# Designing a minibinder for an NlpC/P60 protein

How can a small protein grip a site that is partly helix and partly extended chain? Helices mostly offer side chains to pack against, whereas extended chain also exposes backbone groups that can accept and donate hydrogen bonds. This site, on an NlpC/P60 domain-containing protein from Rhodothermales, has both, with charged residues scattered among nonpolar ones.

Target sequence: MLAQLEEQLRDAGEDWIGVPYRYGGTTRRGIDCSAFVQTFMRDHTGLDLTRTTATQVQEGEAIDKDELQPGDLVFFRRRGTRHVGVYLDDGEFIHASSSRGVTVSNLEEGYYQRHYWTARRVLDAPAVLMATNPRSRRAHDEEAESIGADESAPDGATRSAW

Starting binder, 73 residues: EKILFRMKVKAKGVGIDADFYISERDGKKYFVIRVEVDGKSMTLEFPYDPKKKYNKRYLKFLAKLLLAELLSQ

This is the structural model for those sequences.
């Protein structure tokens, strides 16, 4: 099921590549990092996420970097600014870069490696499968989340080089 | 199990009615999605979360993924 999820997210992402970045933007004419994640996940998975990076980092379950799966949110932090993208596979993630617009980047790039903060699993189901004829399998993260007060921070407001 | 509702889903050119129901195990409730094609079935379950992320668009997305996985076997 993870391969199906990755394929669908990559296919959906192709239509977004090159959409320009805009601070506070919410449309295909210009979008910021958290608005892209919110819109992308809503339009292509039906999942409703909150609007800002500060609240998105509290969604779902905390995930270790070496356990990343397609659809996990990856977060970066630098000099009081925050950034978010959607993990695909092989270190790749799709995001609205403040310098490049919507693009695919890699966690192994020194800049993203250096500023990596955390990850959240927001899709509940890809980790749990039970086949009645084939072998049964269950993989599921804990459902606990840390919901804190909403922190408003400009997503890629100024000087962010995401 | 008692089916709460069904939704039509399509993947890889195959359309079916997916079943959605609640099961209970060890005092815990699980939301379950079931798909079936040609006598083979697959289920996907996750713990029931009263905080609710279970809108129909999301559930349909999950059922489509499950159908695609069943068909890839």
């Amino acid at each position: 099921m993870l391969a199906q999820l990755e394929e669908q997210l990559r296919d959906a992402g192709e239509d977004w590549i090159g959409v320009p970045y805009r601070y506070g933007g919410t449309t295909r004419r210009g979008i910021d990092c958290s608005a892209f994640v919110q819109t992308f996940m809503r339009d292509h998975t039906g999942l409703d996420l909150t609007r800002t990076t500060a609240t998105q980092v509290q969604e779902g379950e905390a995930i270790d970097k070496d356990e990343l799966q397609p659809g996990d949110l990856v977060f970066f932090r630098r000099r009081g600014t925050r950034h978010v993208g959607v993990y695909l596979d092989d270190g790749e993630f799709i995001h609205a870069s403040s310098s490049r617009g919507v693009t695919v980047s890699n966690l192994e790039e020194g800049y993203y490696q250096r500023h990596y903060w955390t990850a959240r699993r927001v899709l509940d189901a890809p980790a749990v499968l039970m086949a009645t004829n084939p072998r049964s399998r269950r993989a599921h993260d804990e459902e606990a989340e840390s919901i804190g007060a909403d922190e408003s921070a400009p997503d890629g407001a100024t000087r962010s080089a995401w | 199990e008692k089916i709460l509702f069904r939704m039509k889903v399509k993947a890889k050119g195959v359309g079916i009615d997916a079943d959605f129901y609640i099961s209970e195990r060890d005092g815990k409730k699980y939301f379950v999605i079931r798909v079936e094609v040609d006598g083979k079935s697959m289920t996907l379950e996750f713990p029931y979360d009263p905080k609710k992320k279970y809108n129909k668009r999301y559930l349909k997305f999950l059922a489509k993924l499950l159908l695609a996985e069943l068909l890839s076997q």

All structures and binding effects here come from calculation, not experiment. Each mutant is built on the best design so far, called the reference, and compared with it. Substitutions are always in the binder.

## The binder's helix and its tail

Q: What verdict would you give Q73Y for binding the target?

A: Neutral; predicted binding is flat. The binder's terminal Gln73 has no lasting contact, whereas tyrosine lies against target Met130. The pose shifts and binder Thr43 gains backbone hydrogen bonding with target Leu129, but these additions bring no clear benefit. The starting design remains the reference.

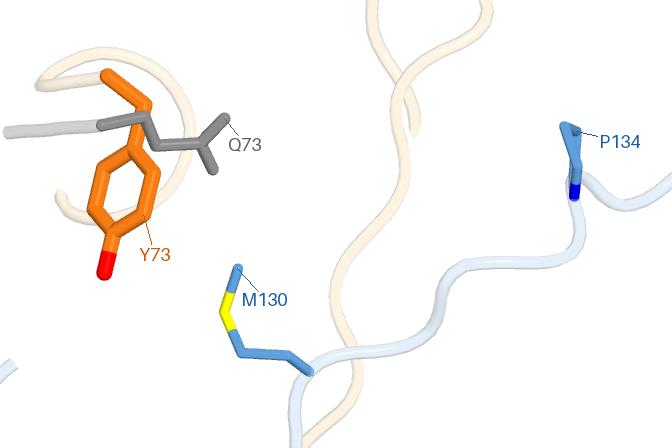
Q73Y near target Met130 and Pro134, with the old side chain gray, the new one orange and target residues blue. Only one of the repeated predictions is pictured each time, with dashes for its possible hydrogen bonds; only those that persist from model to model count as bonds in the text.

Q: Rate L65N: helps, hurts, or neutral?

A: It is predicted to hurt badly. Binder Leu65 nestles among Met1, Gln4, Leu5 and Gln8 at the target's N-terminus, and with asparagine the complex cannot be modelled reliably. A polar amide is probably a poor replacement where leucine buries nonpolar surface. Leu65 stays.

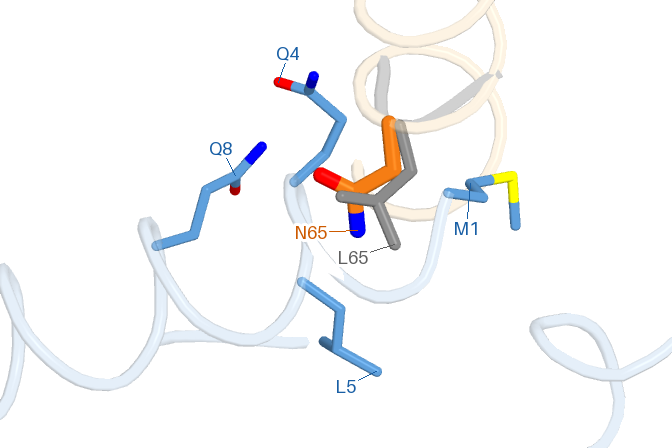
L65N laid onto the earlier pose, beside target Met1, Gln4, Leu5 and Gln8.

Q: How does L66I compare with the reference?

A: It probably matches it. Binder Leu66 rests on target Met1, which isoleucine only grazes. The shifted pose adds backbone hydrogen bonding between binder Thr43 and target Leu129, which might offset the loss. The substitution is not kept.

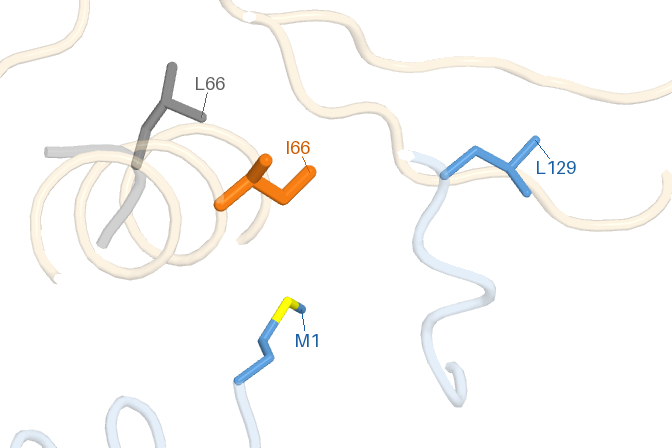
L66I with target Met1 and Leu129.

Q: Does K12E + F61Y weaken or strengthen binding?

A: It weakens predicted binding greatly, leaving no trustworthy pose. Binder Lys12, in a loop, only brushes target Gln4, while Phe61, in the helix, presses on target Leu5 and Thr45. Tyrosine may force a hydroxyl into a snug nonpolar space, but the charge reversal could also be responsible. Neither is kept.

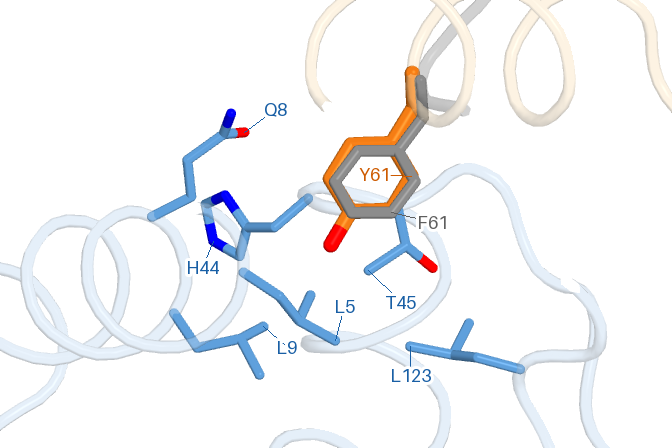
F61Y laid onto the earlier pose, among target residues including Leu5, Thr45 and Leu123.

Q: How does L66M look for binding?

A: Unremarkable, with predicted binding unchanged. Like isoleucine, methionine makes only glancing contact with target Met1. Binder position 66 seems to tolerate nonpolar side chains of different shapes, and Leu66 remains.

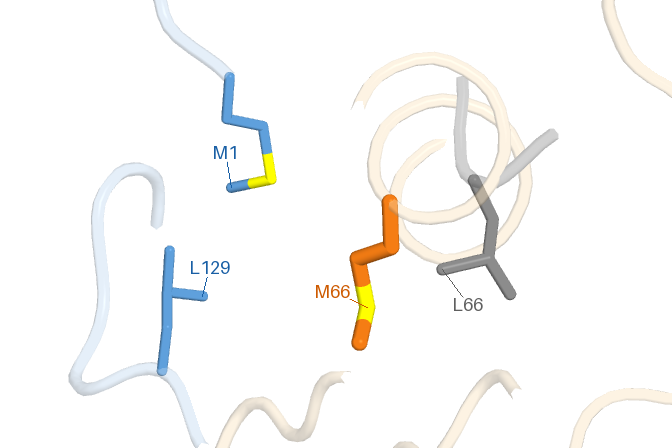
L66M with target Met1 and Leu129.

## The fourth strand and the neighbouring helix face

Q: What is the verdict on T43L + E45L?

A: Very favourable; predicted binding rises sharply. In the binder's fourth strand, Thr43 only skims target Leu129 and Met130, and Glu45 forms a salt bridge with target Arg138. In the mutant's shifted pose that bridge is gone. Leu43 pairs its backbone with target Leu129, while Leu45 pairs with Ala127 and lays its side chain on Leu129.

Binder Ser41 extends the pairing to target Ala131, and binder Met42 and Phe46 gain contact with target Met130 and Pro126, respectively. The two strands now join as in a β-sheet. Leucines plausibly favour this by matching the target's nonpolar strand, though neither is tested alone. This mutant becomes the reference.

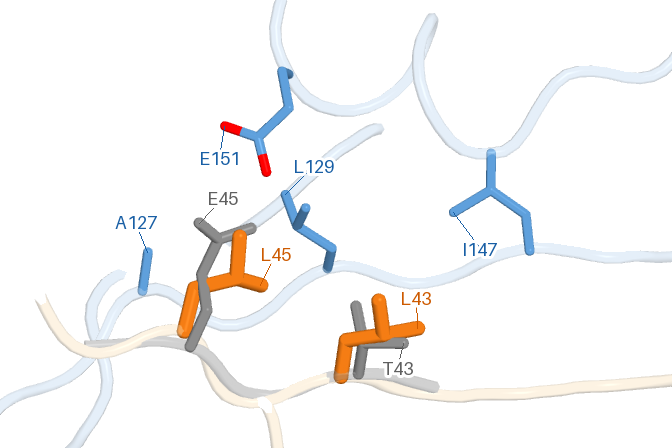
T43L + E45L near target Ala127 and Leu129, with the old binder laid onto the new pose.

Q: Does L62Y help, hurt or make no difference?

A: It helps, according to the prediction. In the reference, Leu62 of the binder's helix touches target Trp162. Tyrosine instead lies against Asp124 and Pro126 and hydrogen-bonds to the Asp124 backbone. A ring with a polar tip seems well suited to this loop, which offers both a proline surface and exposed backbone. Binder Phe61 also gains contact with target Leu123. Tyr62 joins the reference.

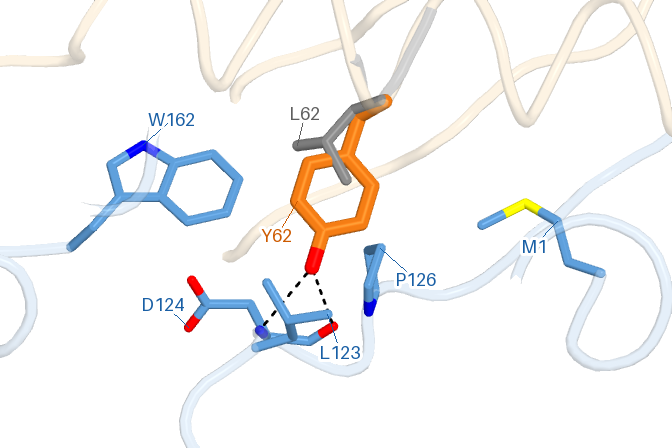
L62Y near target Asp124, Pro126 and Trp162, with the old binder laid onto the new pose.

Q: How does S41E measure up to the reference?

A: It probably performs about the same. Binder Ser41 pairs its backbone with target Ala131; glutamate pairs with Thr132 instead and forms a salt bridge with Arg137. However, binder Leu43 loses its backbone bond to target Leu129, and binder Met42 trades target Val128 and Met130 for Leu129. Gains and losses appear to cancel, and Ser41 stays.

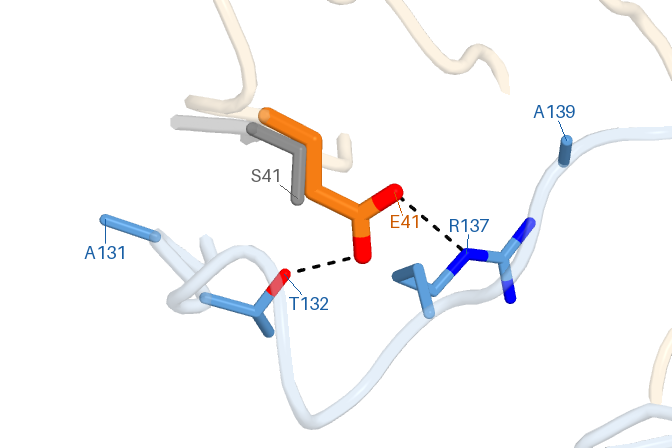
S41E with target Ala131, Thr132 and Arg137.

Q: Is binding stronger or weaker with F46W + N55I?

A: Weaker, as modelled. Binder Phe46 covers target Asp124 and Pro126, whereas the bulkier tryptophan barely reaches Pro126. Binder Asn55, in the loop before the helix, hydrogen-bonds to target Asp48 and the Gly46 backbone; isoleucine cannot do so. Either loss could matter, and a new salt bridge from binder Lys53 to target Asp48 does not compensate. Both substitutions are dropped.

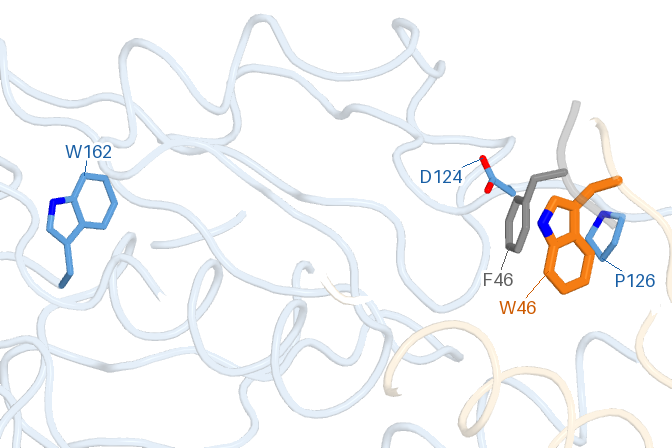
F46W with target Asp124, Pro126 and Trp162.

## Outer positions and the start of the helix

Q: What is the outlook for Y21H?

A: Predicted binding is unchanged. Neither tyrosine nor histidine at this position in the binder's second strand makes a persistent target contact, so there is little to gain or lose. Tyr21 remains.

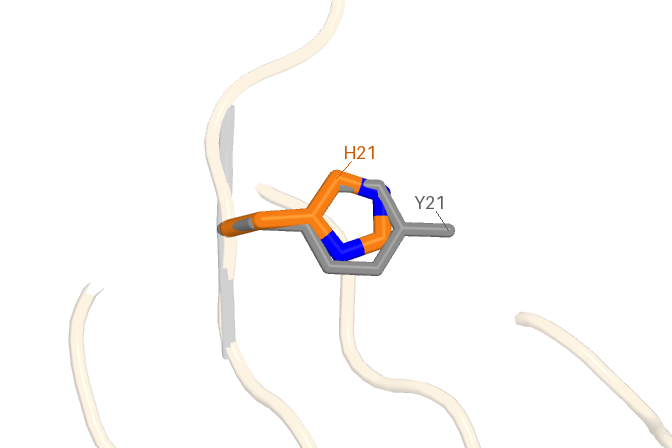
Y21H with the old binder laid onto the new pose and no target residue close enough to draw.

Q: What verdict would you give Y54A?

A: Neutral; computed binding holds level. Binder loop residue Tyr54 has no stable hold on the target, nor does alanine. Small rearrangements elsewhere, including loss of the salt bridge from binder Arg57 to target Asp43, have no clear net effect. The reference stands.

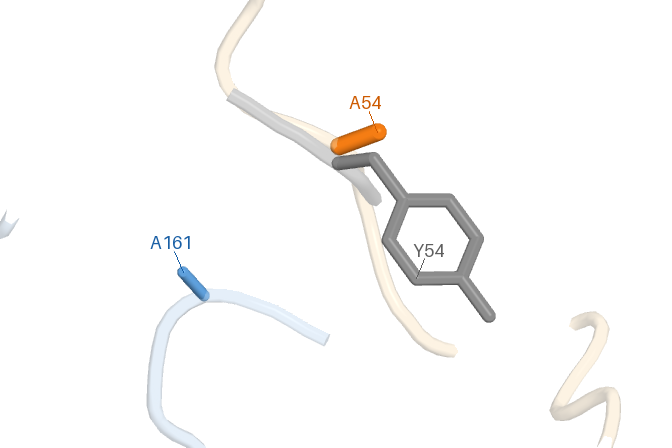
Y54A near target Ala161, with the old binder laid onto the new pose.

Q: Rate R6N + R57D: helps, hurts, or neutral?

A: Neutral in the prediction. Binder position 6 has no steady contact either way. Binder Arg57 forms a salt bridge with target Asp43 and hydrogen-bonds to the Arg42 backbone, but also sits near that arginine's positive charge. Aspartate gives up both attraction and repulsion, only brushing target Thr45 and Gly46, so the effects may balance. Neither substitution is kept.

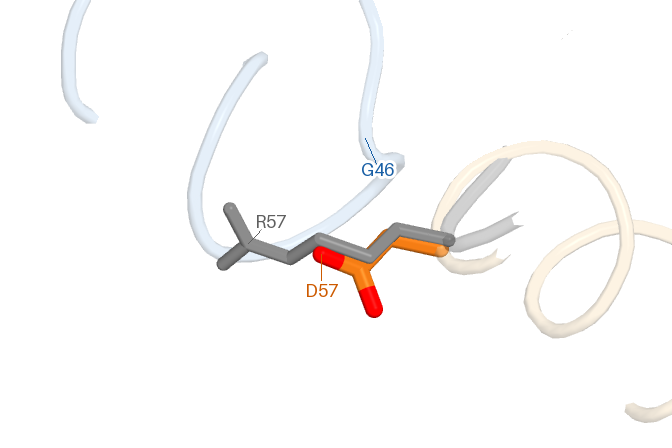
R57D near target Gly46, with the old binder laid onto the new pose.

## The strand pairing and its surroundings

Q: How does M42A compare with the reference?

A: It probably outperforms it. Binder Met42 touches target Val128 and Met130; alanine keeps only Met130. Yet in the adjusted pose binder Leu43 settles onto target Leu129, and binder Glu69 onto Met130. A smaller side chain may let the neighbouring surfaces fit together better. Ala42 is carried into the new reference.

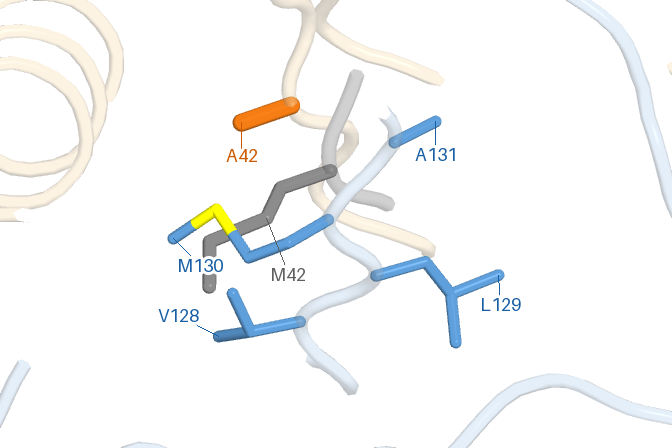
M42A beside target Val128, Leu129, Met130 and Ala131.

Q: Does E24H weaken or strengthen binding?

A: Neither; predicted binding is steady. This binder loop position makes no consistent target contact as glutamate or histidine, which may explain why removing its negative charge matters little. Glu24 stays.

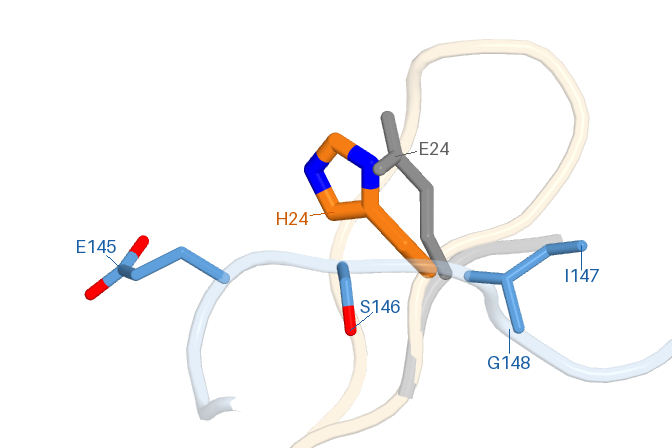
E24H near target Glu145, Ser146, Ile147 and Gly148, with the old binder laid onto the new pose.

Q: How does S41V + L44W look for binding?

A: Very poor; predicted binding deteriorates sharply. Binder Val41 loses the backbone bond that serine makes with target Ala131. Binder Trp44 touches the same target residues as leucine, Met1, Pro126 and Val128, but binder Tyr62 loses its packing against Pro126, and Glu69 its packing against Met1 and Met130. The large ring may wedge the surfaces apart, although valine's share cannot be separated. Both are discarded.

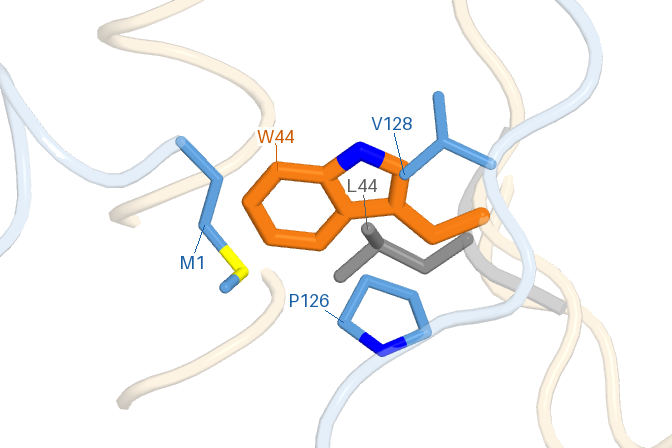
L44W with target Met1, Pro126 and Val128, the old binder laid onto the new pose.

## The helix rim and nearby loops

Q: What is the verdict on A68S?

A: Neutral; predicted binding is flat. Alanine and serine at this binder helix position both rest against target Gln4, a polar neighbour that can presumably accommodate a hydroxyl. Binder Lys12 swaps a salt bridge with target Glu7 for a hydrogen bond to Gln4. Ala68 remains.

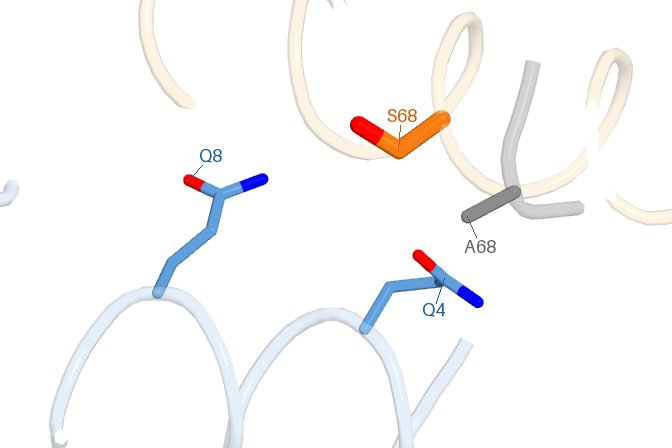
A68S with target Gln4 and Gln8.

Q: Does R25I help, hurt or make no difference?

A: It makes no clear difference in the model. Binder loop residue Arg25 only grazes target Leu129, and isoleucine finds no regular partner. So light a contact seems dispensable, and the reference is unchanged.

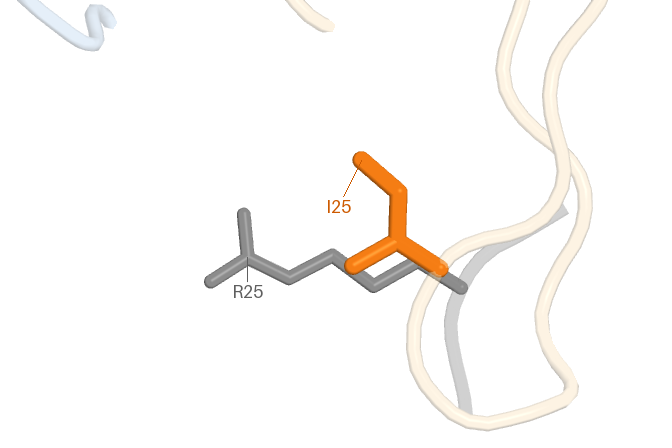
R25I with the old binder laid onto the new pose and no target residue near enough to draw.

Q: How does D26Q + L70G measure up to the reference?

A: It probably matches it. Binder loop position 26 has no lasting contact in either form, and position 70, near the helix end, only skims target Met130 as leucine or glycine. Both appear peripheral, and neither substitution is kept.

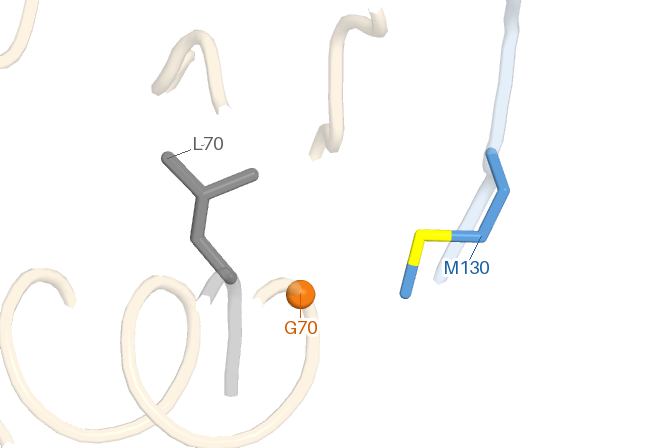
L70G with target Met130.

Q: Does N55I weaken or strengthen binding?

A: It is predicted to weaken it. Binder Asn55 hydrogen-bonds to the target's Gly46 backbone, and isoleucine makes no stable contact. Binder Tyr58 also loses its packing against target Gly46, Leu47 and Leu123, suggesting that the asparagine helps seat the start of the helix. The loss shows that N55I can do harm without F46W. Asn55 stays.

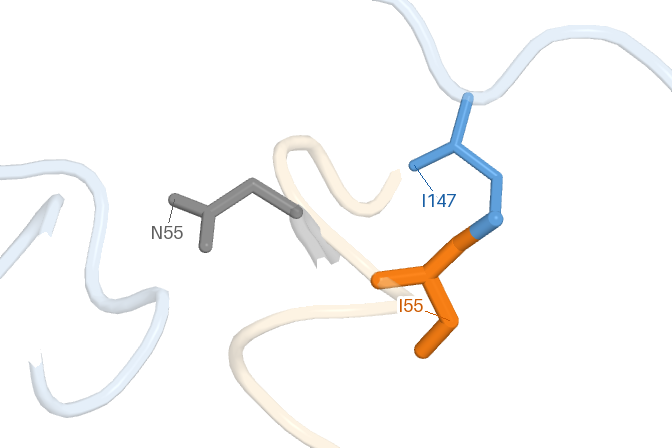
N55I near target Ile147, with the old binder laid onto the new pose.

## What the target wants

The best design carries M42A + T43L + E45L + L62Y. It is predicted to bind far better than the starting design, with a confidently modelled interface.

Final sequence: EKILFRMKVKAKGVGIDADFYISERDGKKYFVIRVEVDGKSALLLFPYDPKKKYNKRYLKFYAKLLLAELLSQ

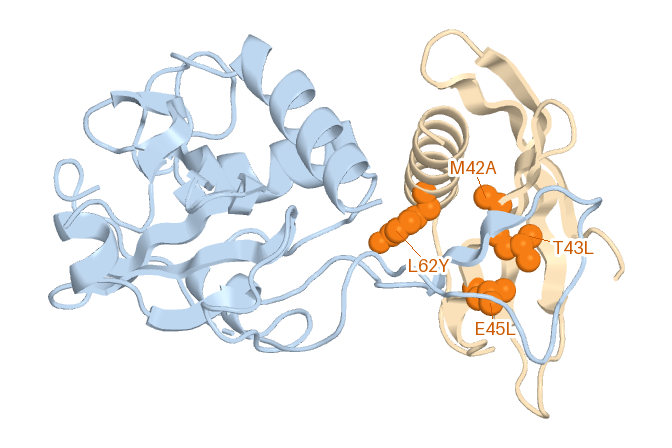
The final complex, with the target pale blue, the binder pale orange and side chains that differ from the start as orange spheres.

The predictions favour a binder strand that pairs through positions 41, 43 and 45 with the backbone of target Ala131, Leu129 and Ala127. They favour leucines at binder 43 and 45, together covering target Leu129, and a small residue at 42 against target Met130. Binder Leu44 and Phe46 add nonpolar contact around target Pro126.

On the binder's helix, the favoured residues are nonpolar Phe61 and Leu65 against the target's N-terminal helix, with Tyr58 and Tyr62 supplying both packing and hydrogen bonds at target Asp124. Just before the helix, binder position 55 appears to need a hydrogen-bonding side chain for target Gly46.

The predictions argue against a polar amide at binder 65 or isoleucine at 55. Larger rings at 44, 46 and 61 also call for caution, although each appears only alongside another substitution. Changes at peripheral positions, and an added salt bridge that comes at the expense of other contacts, bring no clear predicted gain.